# Mutating a minibinder against a Desulfobulbaceae DUF3168 protein

The target was a DUF3168 domain-containing protein from Desulfobulbaceae.

Target sequence: MNELLEAVRKALSEGMPEIRDVFIATDEQVLPAGARLPCIGIKDGTIKTRKLTCGVTEKTLQLSIIAWSPQGKDAAQVTGDPTQPGVVQMIRDIEDVLDENMLSIVGMTYAGPVEEAESRLFINKQNKTIQQKIIIFEYERER

Starting binder: GEYEHLTNNDEVFKNYYITFSDKDPENGGSYYVKDKNGKAIARLPAKDFKSALEVFEAAKKIIQQ

Folding the sequences together gives this model.
Amino acid sequence: MNELLEAVRKALSEGMPEIRDVFIATDEQVLPAGARLPCIGIKDGTIKTRKLTCGVTEKTLQLSIIAWSPQGKDAAQVTGDPTQPGVVQMIRDIEDVLDENMLSIVGMTYAGPVEEAESRLFINKQNKTIQQKIIIFEYERER
Amino acid sequence: GEYEHLTNNDEVFKNYYITFSDKDPENGGSYYVKDKNGKAIARLPAKDFKSALEVFEAAKKIIQQ
């Protein structure tokens, strides 16, 4: 799992250079202090292990990719403002980086989205509104 | 510490939260006020609001009815 989390973090940091803070998250509602929005968190999910014949082990790993972006003050639409992406566009960009990307990990045979949670709206302690959207990615690895 | 926890500190949202869906493109998407079980109790078309603070204020009014 740690190898996968770090490889995803690196791929997103490199593939989405305008996102300055890409980090390993511990909770879906927790940001690093001083995190710059928009930002991306990567949180571990389930691991399923299946033994195949001939001593081969298959692992199915799921992880959450969490996008946060500020809500535009005057926009009628919740997609963000002209200077930064909203979370809907961020999720599509995340898919473009990660879909079918084996991350150069030995034995990785599948990478793809499996679920998108609906977007959530939060208000922080400074009365700033923040959007969140989560996509679940699944990875399959042998050995 | 090193992390900021994102919670709505208003007591009104203790048992409710707000989601957004872009599946209503004619209105630029919609916000939904949901109870803790995920049931939508209101739909707030994004076109009707100039800011997310207005959405929160409208949601509070609906919850307090």

Every structure and effect described here came from computation, not measurement.

## The N-terminal loop and the patch at target V78

The predicted binding call for H5M plus L6K was a loss. In the binder's N-terminal loop, H5 had rested on target V30, while L6 had made a backbone hydrogen bond to target Q29 and packed against L31, W68 and F122. The variant had no reliable pose. A charge among those greasy side chains may have been costly, but the mutations were not separated. The starting design remained the running best.

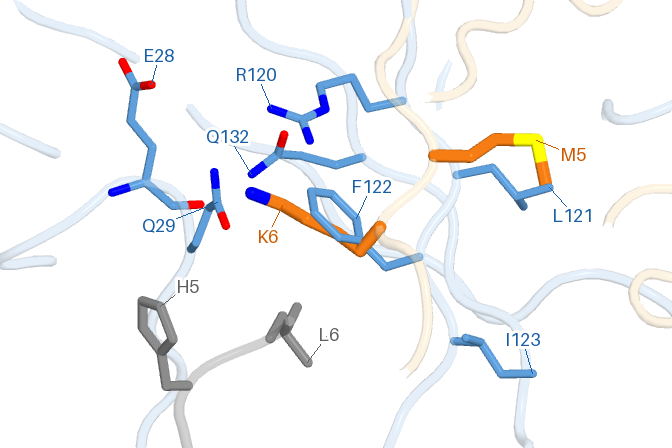
L6K and H5M overlaid on the earlier pose near target Q29 and F122, with old side chains gray, new ones orange and target residues blue. Here and below, any dashes link polar atoms that lie close in one sampled model; only those that persist from model to model count as bonds in the text.

Predicted binding with T7L and A46F improved, making this the running best. Binder L7 packed on target Q29, which threonine had only grazed. In another loop, F46 kept alanine's contact with target A76 and reached V78 too, while binder K50 gained a backbone hydrogen bond to target A75. Fuller hydrophobic coverage was a plausible reason, though neither mutation could claim it alone.

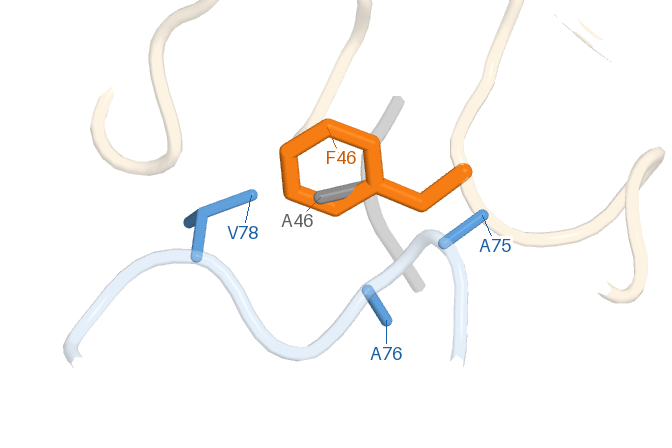
A46F beside target A75, A76 and V78.

Applied to the running best, E4N was predicted to be binding-neutral and was not kept. Binder E4 had made a backbone hydrogen bond to target L31, whereas N4 merely brushed V30. That bond and the negative charge both seemed dispensable.

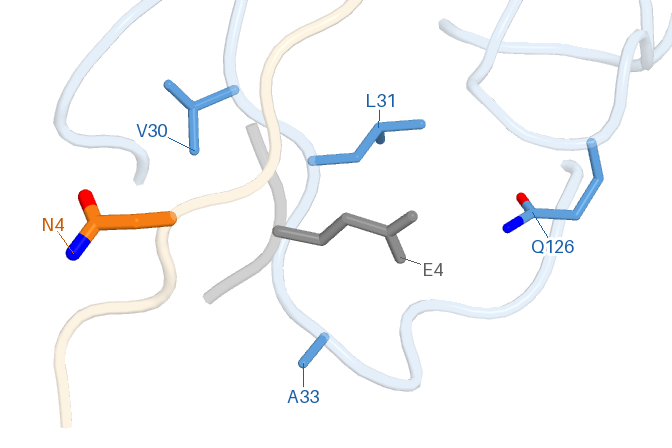
E4N near target V30, L31 and A33.

## The faces against target A75 and L121

The Y31V variant was expected to bind the target worse and was dropped. On the binder's second strand, Y31 had hydrogen-bonded to the backbone of target A75 and packed on A75 and L121. Valine, shorter and lacking a hydroxyl, hardly reached L121, and binder K50 lost its bond to target A75. Tyrosine apparently helped hold this corner together.

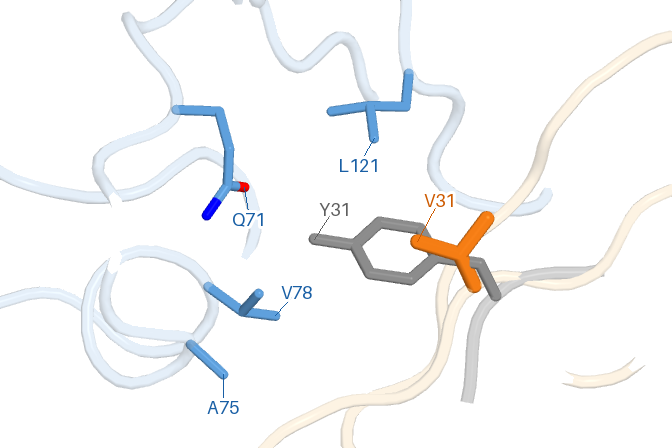
Y31V among target Q71, A75, V78 and L121.

For F46R with F56D, the computed call was a large loss, so neither stayed. Binder F46 had covered target A76 and V78, and F56, on the second helix, had packed against target L121, F122, I123 and T129. No dependable pose emerged. Both mutations put a charge on a mostly nonpolar surface, where shedding water would probably go unrewarded.

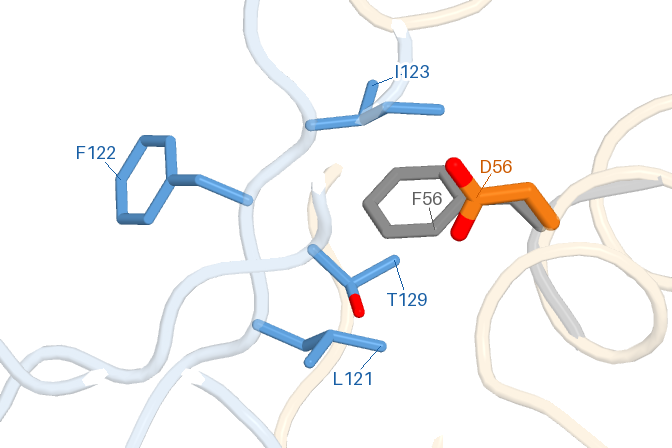
F56D overlaid on the earlier pose beside target L121, F122, I123 and T129.

## The loop along target Q29 and L31

Modelled binding with L6K and N9P improved, and both joined the running best. Binder K6 gave up leucine's packing on target Q29, L31 and W68, while P9 lay against target K125 instead of I123 and N124. The loop slid by one residue: the backbone bonds to target L31 and Q29 passed from binder E4 and L6 to H5 and L7. With L7 now available to take over, the lysine probably no longer needed burying, which could explain why this pairing fared differently from the earlier L6K variant.

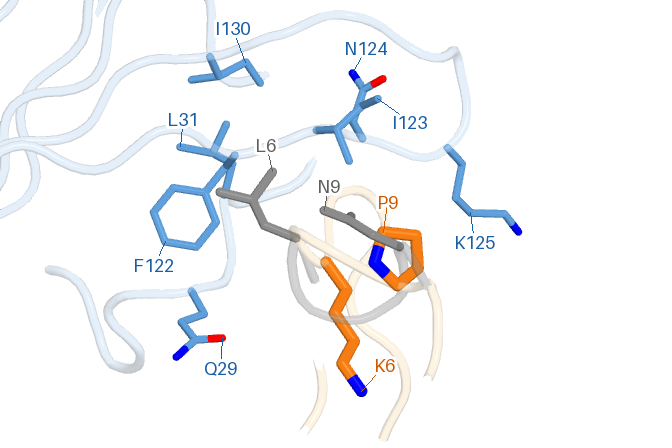
L6K and N9P near target Q29, L31, N124 and K125.

## The first strand and its surroundings

Added to the running best, F20H, K50M and V55I disfavored predicted binding and were discarded. On the binder's first strand, H20 kept the backbone bond to target S119 and the contact with V78, but lost phenylalanine's packing on S119, R120 and Q131. Binder M50 lacked the backbone bond to target A75, while I55 packed more firmly on target L121. The smaller, more polar ring was one suspect, and the missing bond another.

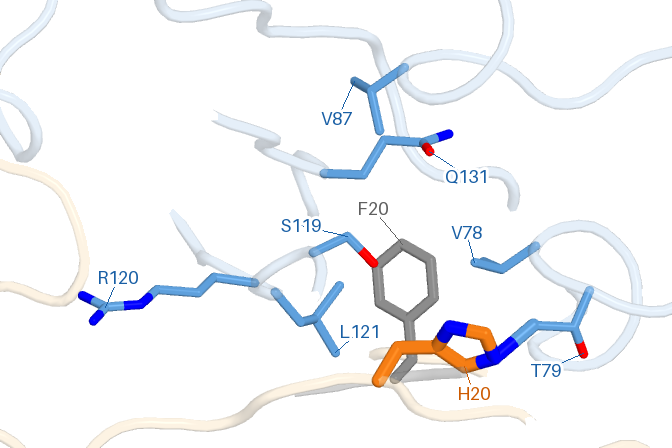
F20H near target V78, S119, R120 and Q131.

The A40P variant was predicted to bind about equally and was left behind. Neither residue at this binder loop position made steady contact with the target, so proline had little to disturb at the interface.

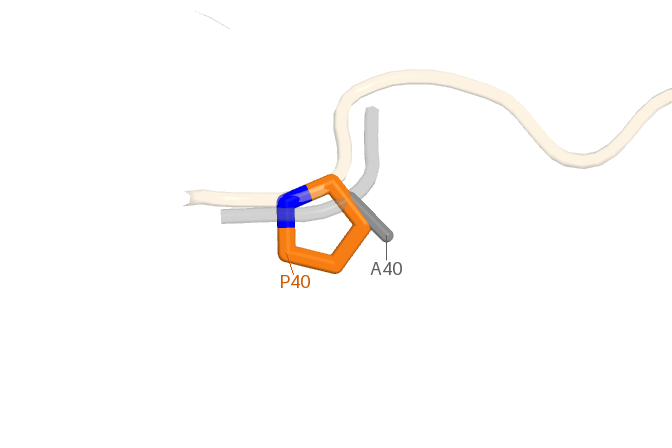
A40P, with no target residue close enough to be drawn.

The predicted call for I18L plus F49I was a heavy loss, and the running best stood. Binder I18 had packed on target L121 and hydrogen-bonded to its backbone, whereas loop residue F49 had only skimmed target A75. The variant's pose was uncertain. Beta-branched isoleucine generally suits strands better than leucine, but F49I might equally have upset the binder's own fold.

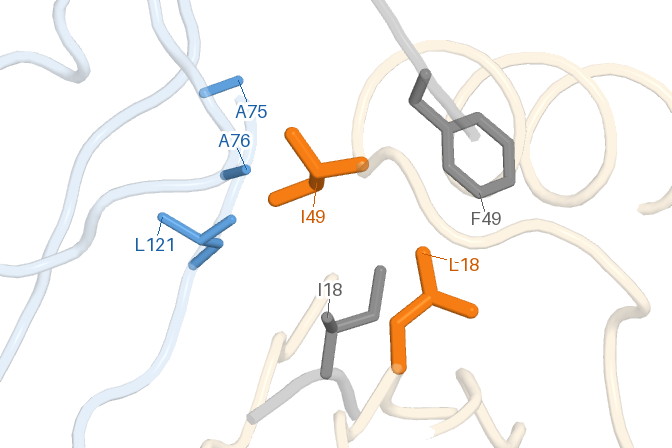
I18L and F49I near target A75, A76 and L121.

Computed binding with F56M improved, and it entered the running best. Binder M56 still packed on target L121, F122 and I123, losing only T129. The contacts did not explain the gain, though a flexible nonpolar chain may have fitted more comfortably than a rigid ring.

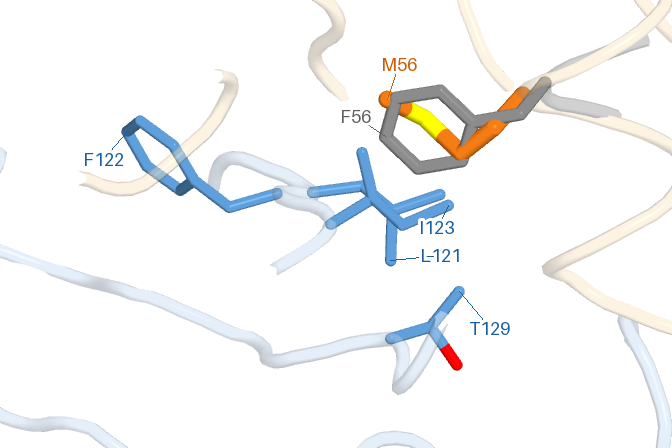
F56M against target L121, F122, I123 and T129.

On the running best, I18D strongly disfavored modelled binding and was rejected. The backbone bond and packing between binder I18 and target L121 gave way to an unreliable pose. Aspartate is a poor strand former and probably placed a charge against the leucine.

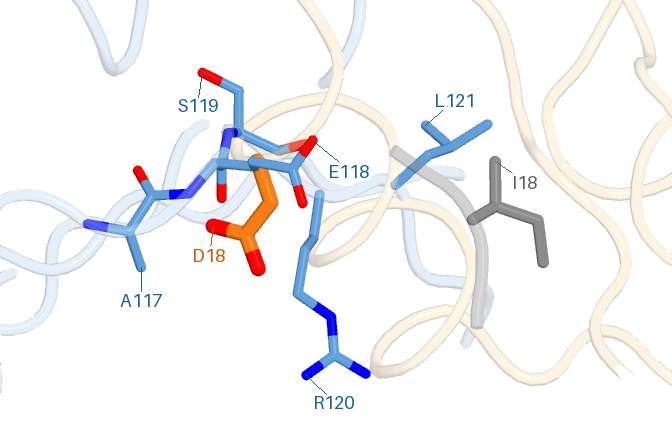
I18D overlaid on the earlier pose along target S119, R120 and L121.

The I18Q variant was expected to bind far worse, and it too was dropped. Glutamine is uncharged, yet again no trustworthy pose replaced the pairing with target L121. Together with the leucine and aspartate variants, this suggested that binder position 18 needed both nonpolar character and isoleucine's shape.

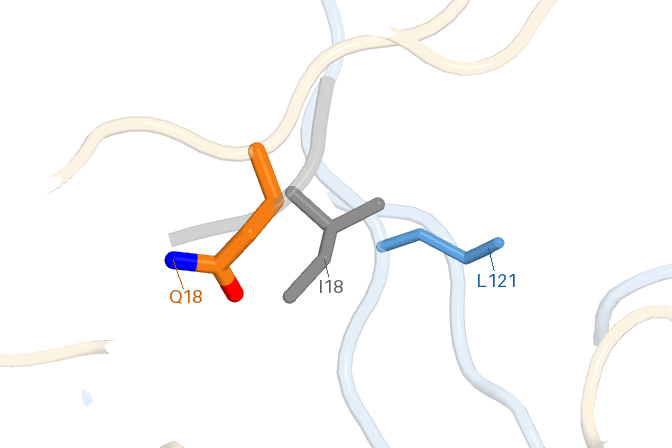
I18Q beside target L121.

## The loops on either side of the strand

For K50I with S51D, the modelled call was a large loss, so neither was kept. Binder I50 lost lysine's backbone bond to target A75, and D51 only brushed target K73, where serine had lightly touched K73, D74 and A75. Since the lost bond belonged to the backbone, a change in loop shape seemed a likely cause.

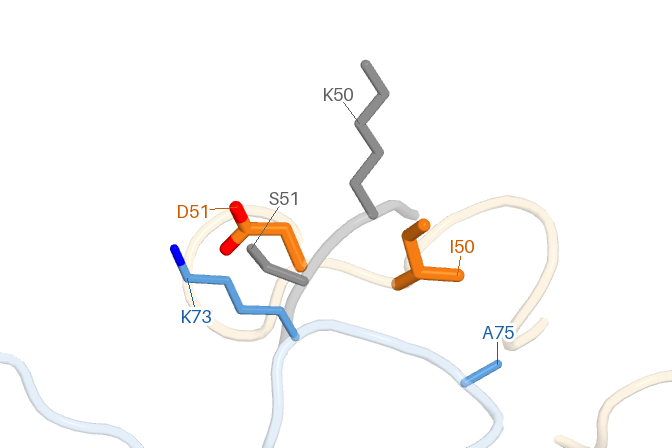
K50I and S51D near target K73 and A75, with the old binder laid onto the new pose.

Predicted binding with Y3N and H5M improved, giving a new running best. Binder N3 lost tyrosine's backbone bond to target A33. Binder M5 kept its backbone bond to target L31 and packed on L31 and N124 rather than A33. Methionine's nonpolar reach may have suited the shifted loop, unlike in the first variant, although it was never tested alone.

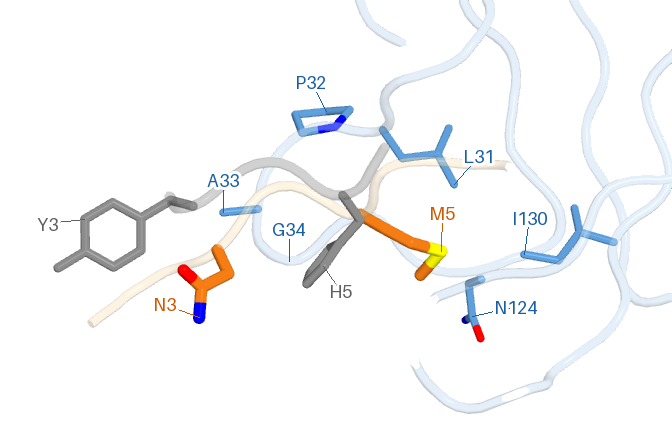
H5M and Y3N near target L31, A33 and N124.

Applied together, L7Q and L53F strongly disfavored computed binding and were set aside. Binder Q7 kept leucine's contacts and added hydrogen bonds to target Q29, W68 and Q132. On the second helix, F53 added target I123 to its contact with N127. These extra contacts did not account for the loss. Burying an amide may have cost more than its bonds repaid, or the ring may have crowded the helix.

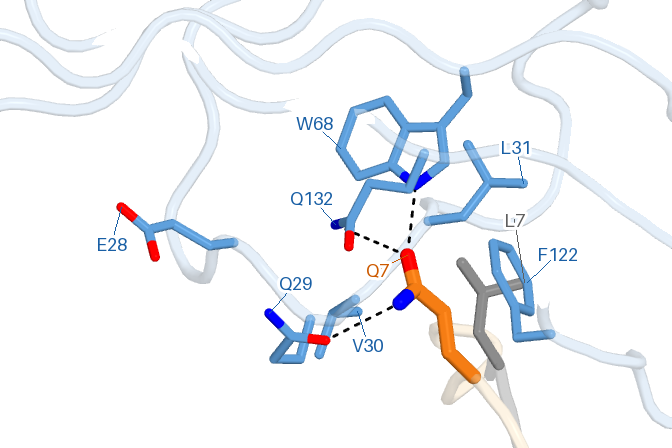
L7Q among target Q29, W68, F122 and Q132.

The variant carrying N8L and Y31F was predicted to bind much worse and was not retained. Binder N8 had packed on target F122 and bonded to the I123 backbone through both its main chain and side chain. Binder Y31 had bonded to the backbone of target A75. No reliable pose was found. Each mutation removed a polar group that could satisfy the target's backbone, so either could have been responsible.

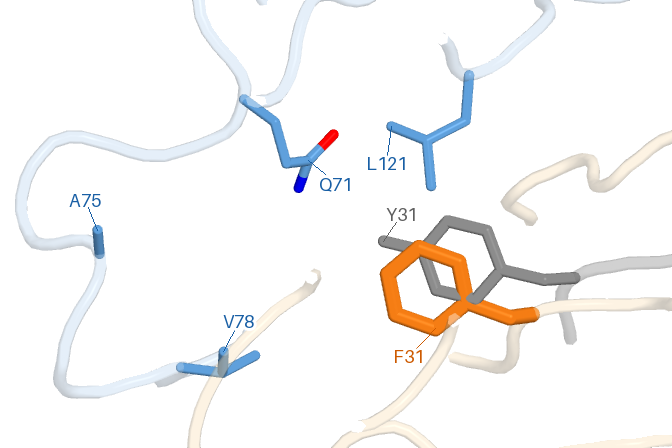
Y31F near target Q71, A75, V78 and L121.

## Around target V87, V88 and S119

The computed call for D10E, F20W and P25V was a gain, and all three joined the running best. Binder W20 held on to target V78 and S119, backbone bond included, and traded R120 and Q131 for V87 and V88. Binder V25 just grazed target V78, E10 made no steady contact, and A52 gained a backbone bond to target K73. The larger ring spanning three valines was the likeliest contributor, though it was not isolated.

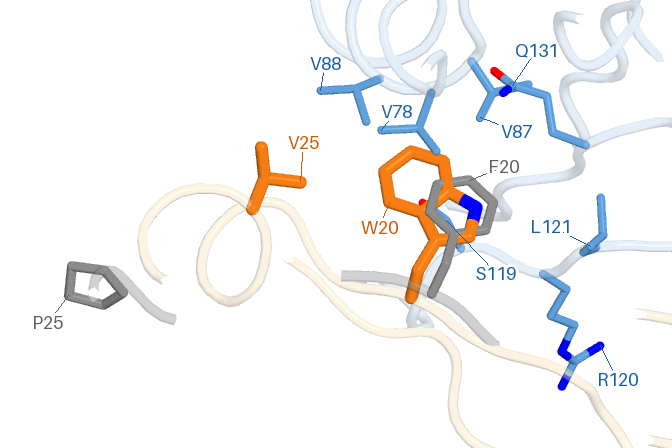
F20W and P25V near target V78, V87, V88 and S119.

Modelled binding with E4I, S21A and L53A worsened sharply, and none was carried forward. Binder position 4 lost its packing on target V30, position 21 its faint touch on target E118, and position 53 its packing on target I123 and N127. The bond from binder K50 to target A75 also disappeared. Trimming L53 plausibly left a gap, but the blame could not be divided.

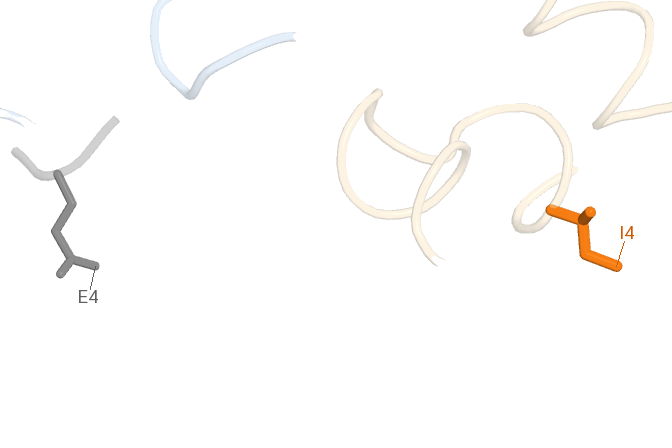
E4I, with the old binder laid onto the new pose and no target residue close enough to be drawn.

Introduced together, D22E, Y31L and K50R heavily disfavored predicted binding and were discarded. Binder D22 had packed on target V88 from the first helix, while Y31 and K50 had both bonded to the backbone of target A75. The variant could not be placed reliably. Like valine and phenylalanine, leucine lacked tyrosine's hydroxyl, which offered one consistent explanation.

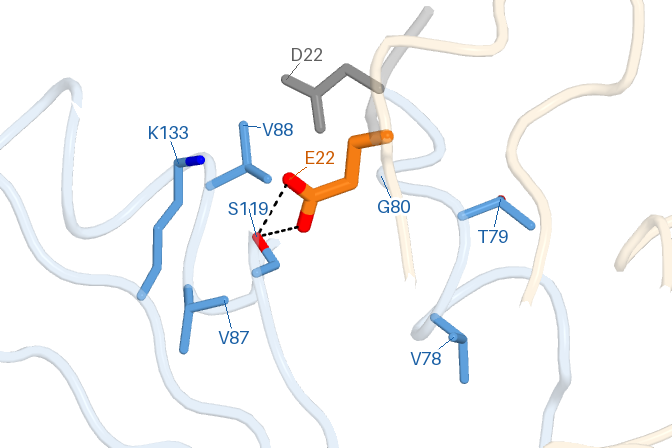
D22E near target V78, V87 and V88.

## What the predictions favored

The overall best design carried Y3N, H5M, L6K, T7L, N9P, D10E, F20W, P25V, A46F and F56M. It had a confidently modelled interface and was predicted to bind far better than the start.

Final binder: GENEMKLNPEEVFKNYYITWSDKDVENGGSYYVKDKNGKAIARLPFKDFKSALEVMEAAKKIIQQ

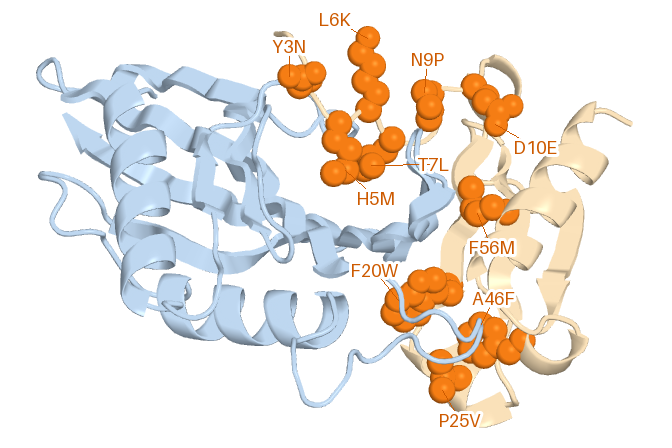
The final complex, with the target pale blue, the binder pale orange and side chains that differ from the start shown as orange spheres.

The predictions favored a binder strand paired with target S119 and L121, surrounded by nonpolar packing. That meant isoleucine at binder position 18, a large aromatic at 20 for target V78, V87 and V88, and phenylalanine at 46 for target A76 and V78. On the second helix, they favored methionine at 56 and leucine at 53 over the target's L121 to I123 stretch. In the N-terminal loop, the preferred arrangement put nonpolar M5 and L7 along target L31 and Q29.

The favored polar contacts mostly reached the target's backbone: binder Y31 and K50 to target A75, and binder N8 to target I123. Only positions 18, 31 and 56 among all these were tested by single mutations, so the other preferences were less certain.

The predictions argued against polar residues at binder position 18, charges on the hydrophobic patches, replacing Y31 and disturbing the loop at K50. Extra side-chain hydrogen bonds were no guarantee of a gain.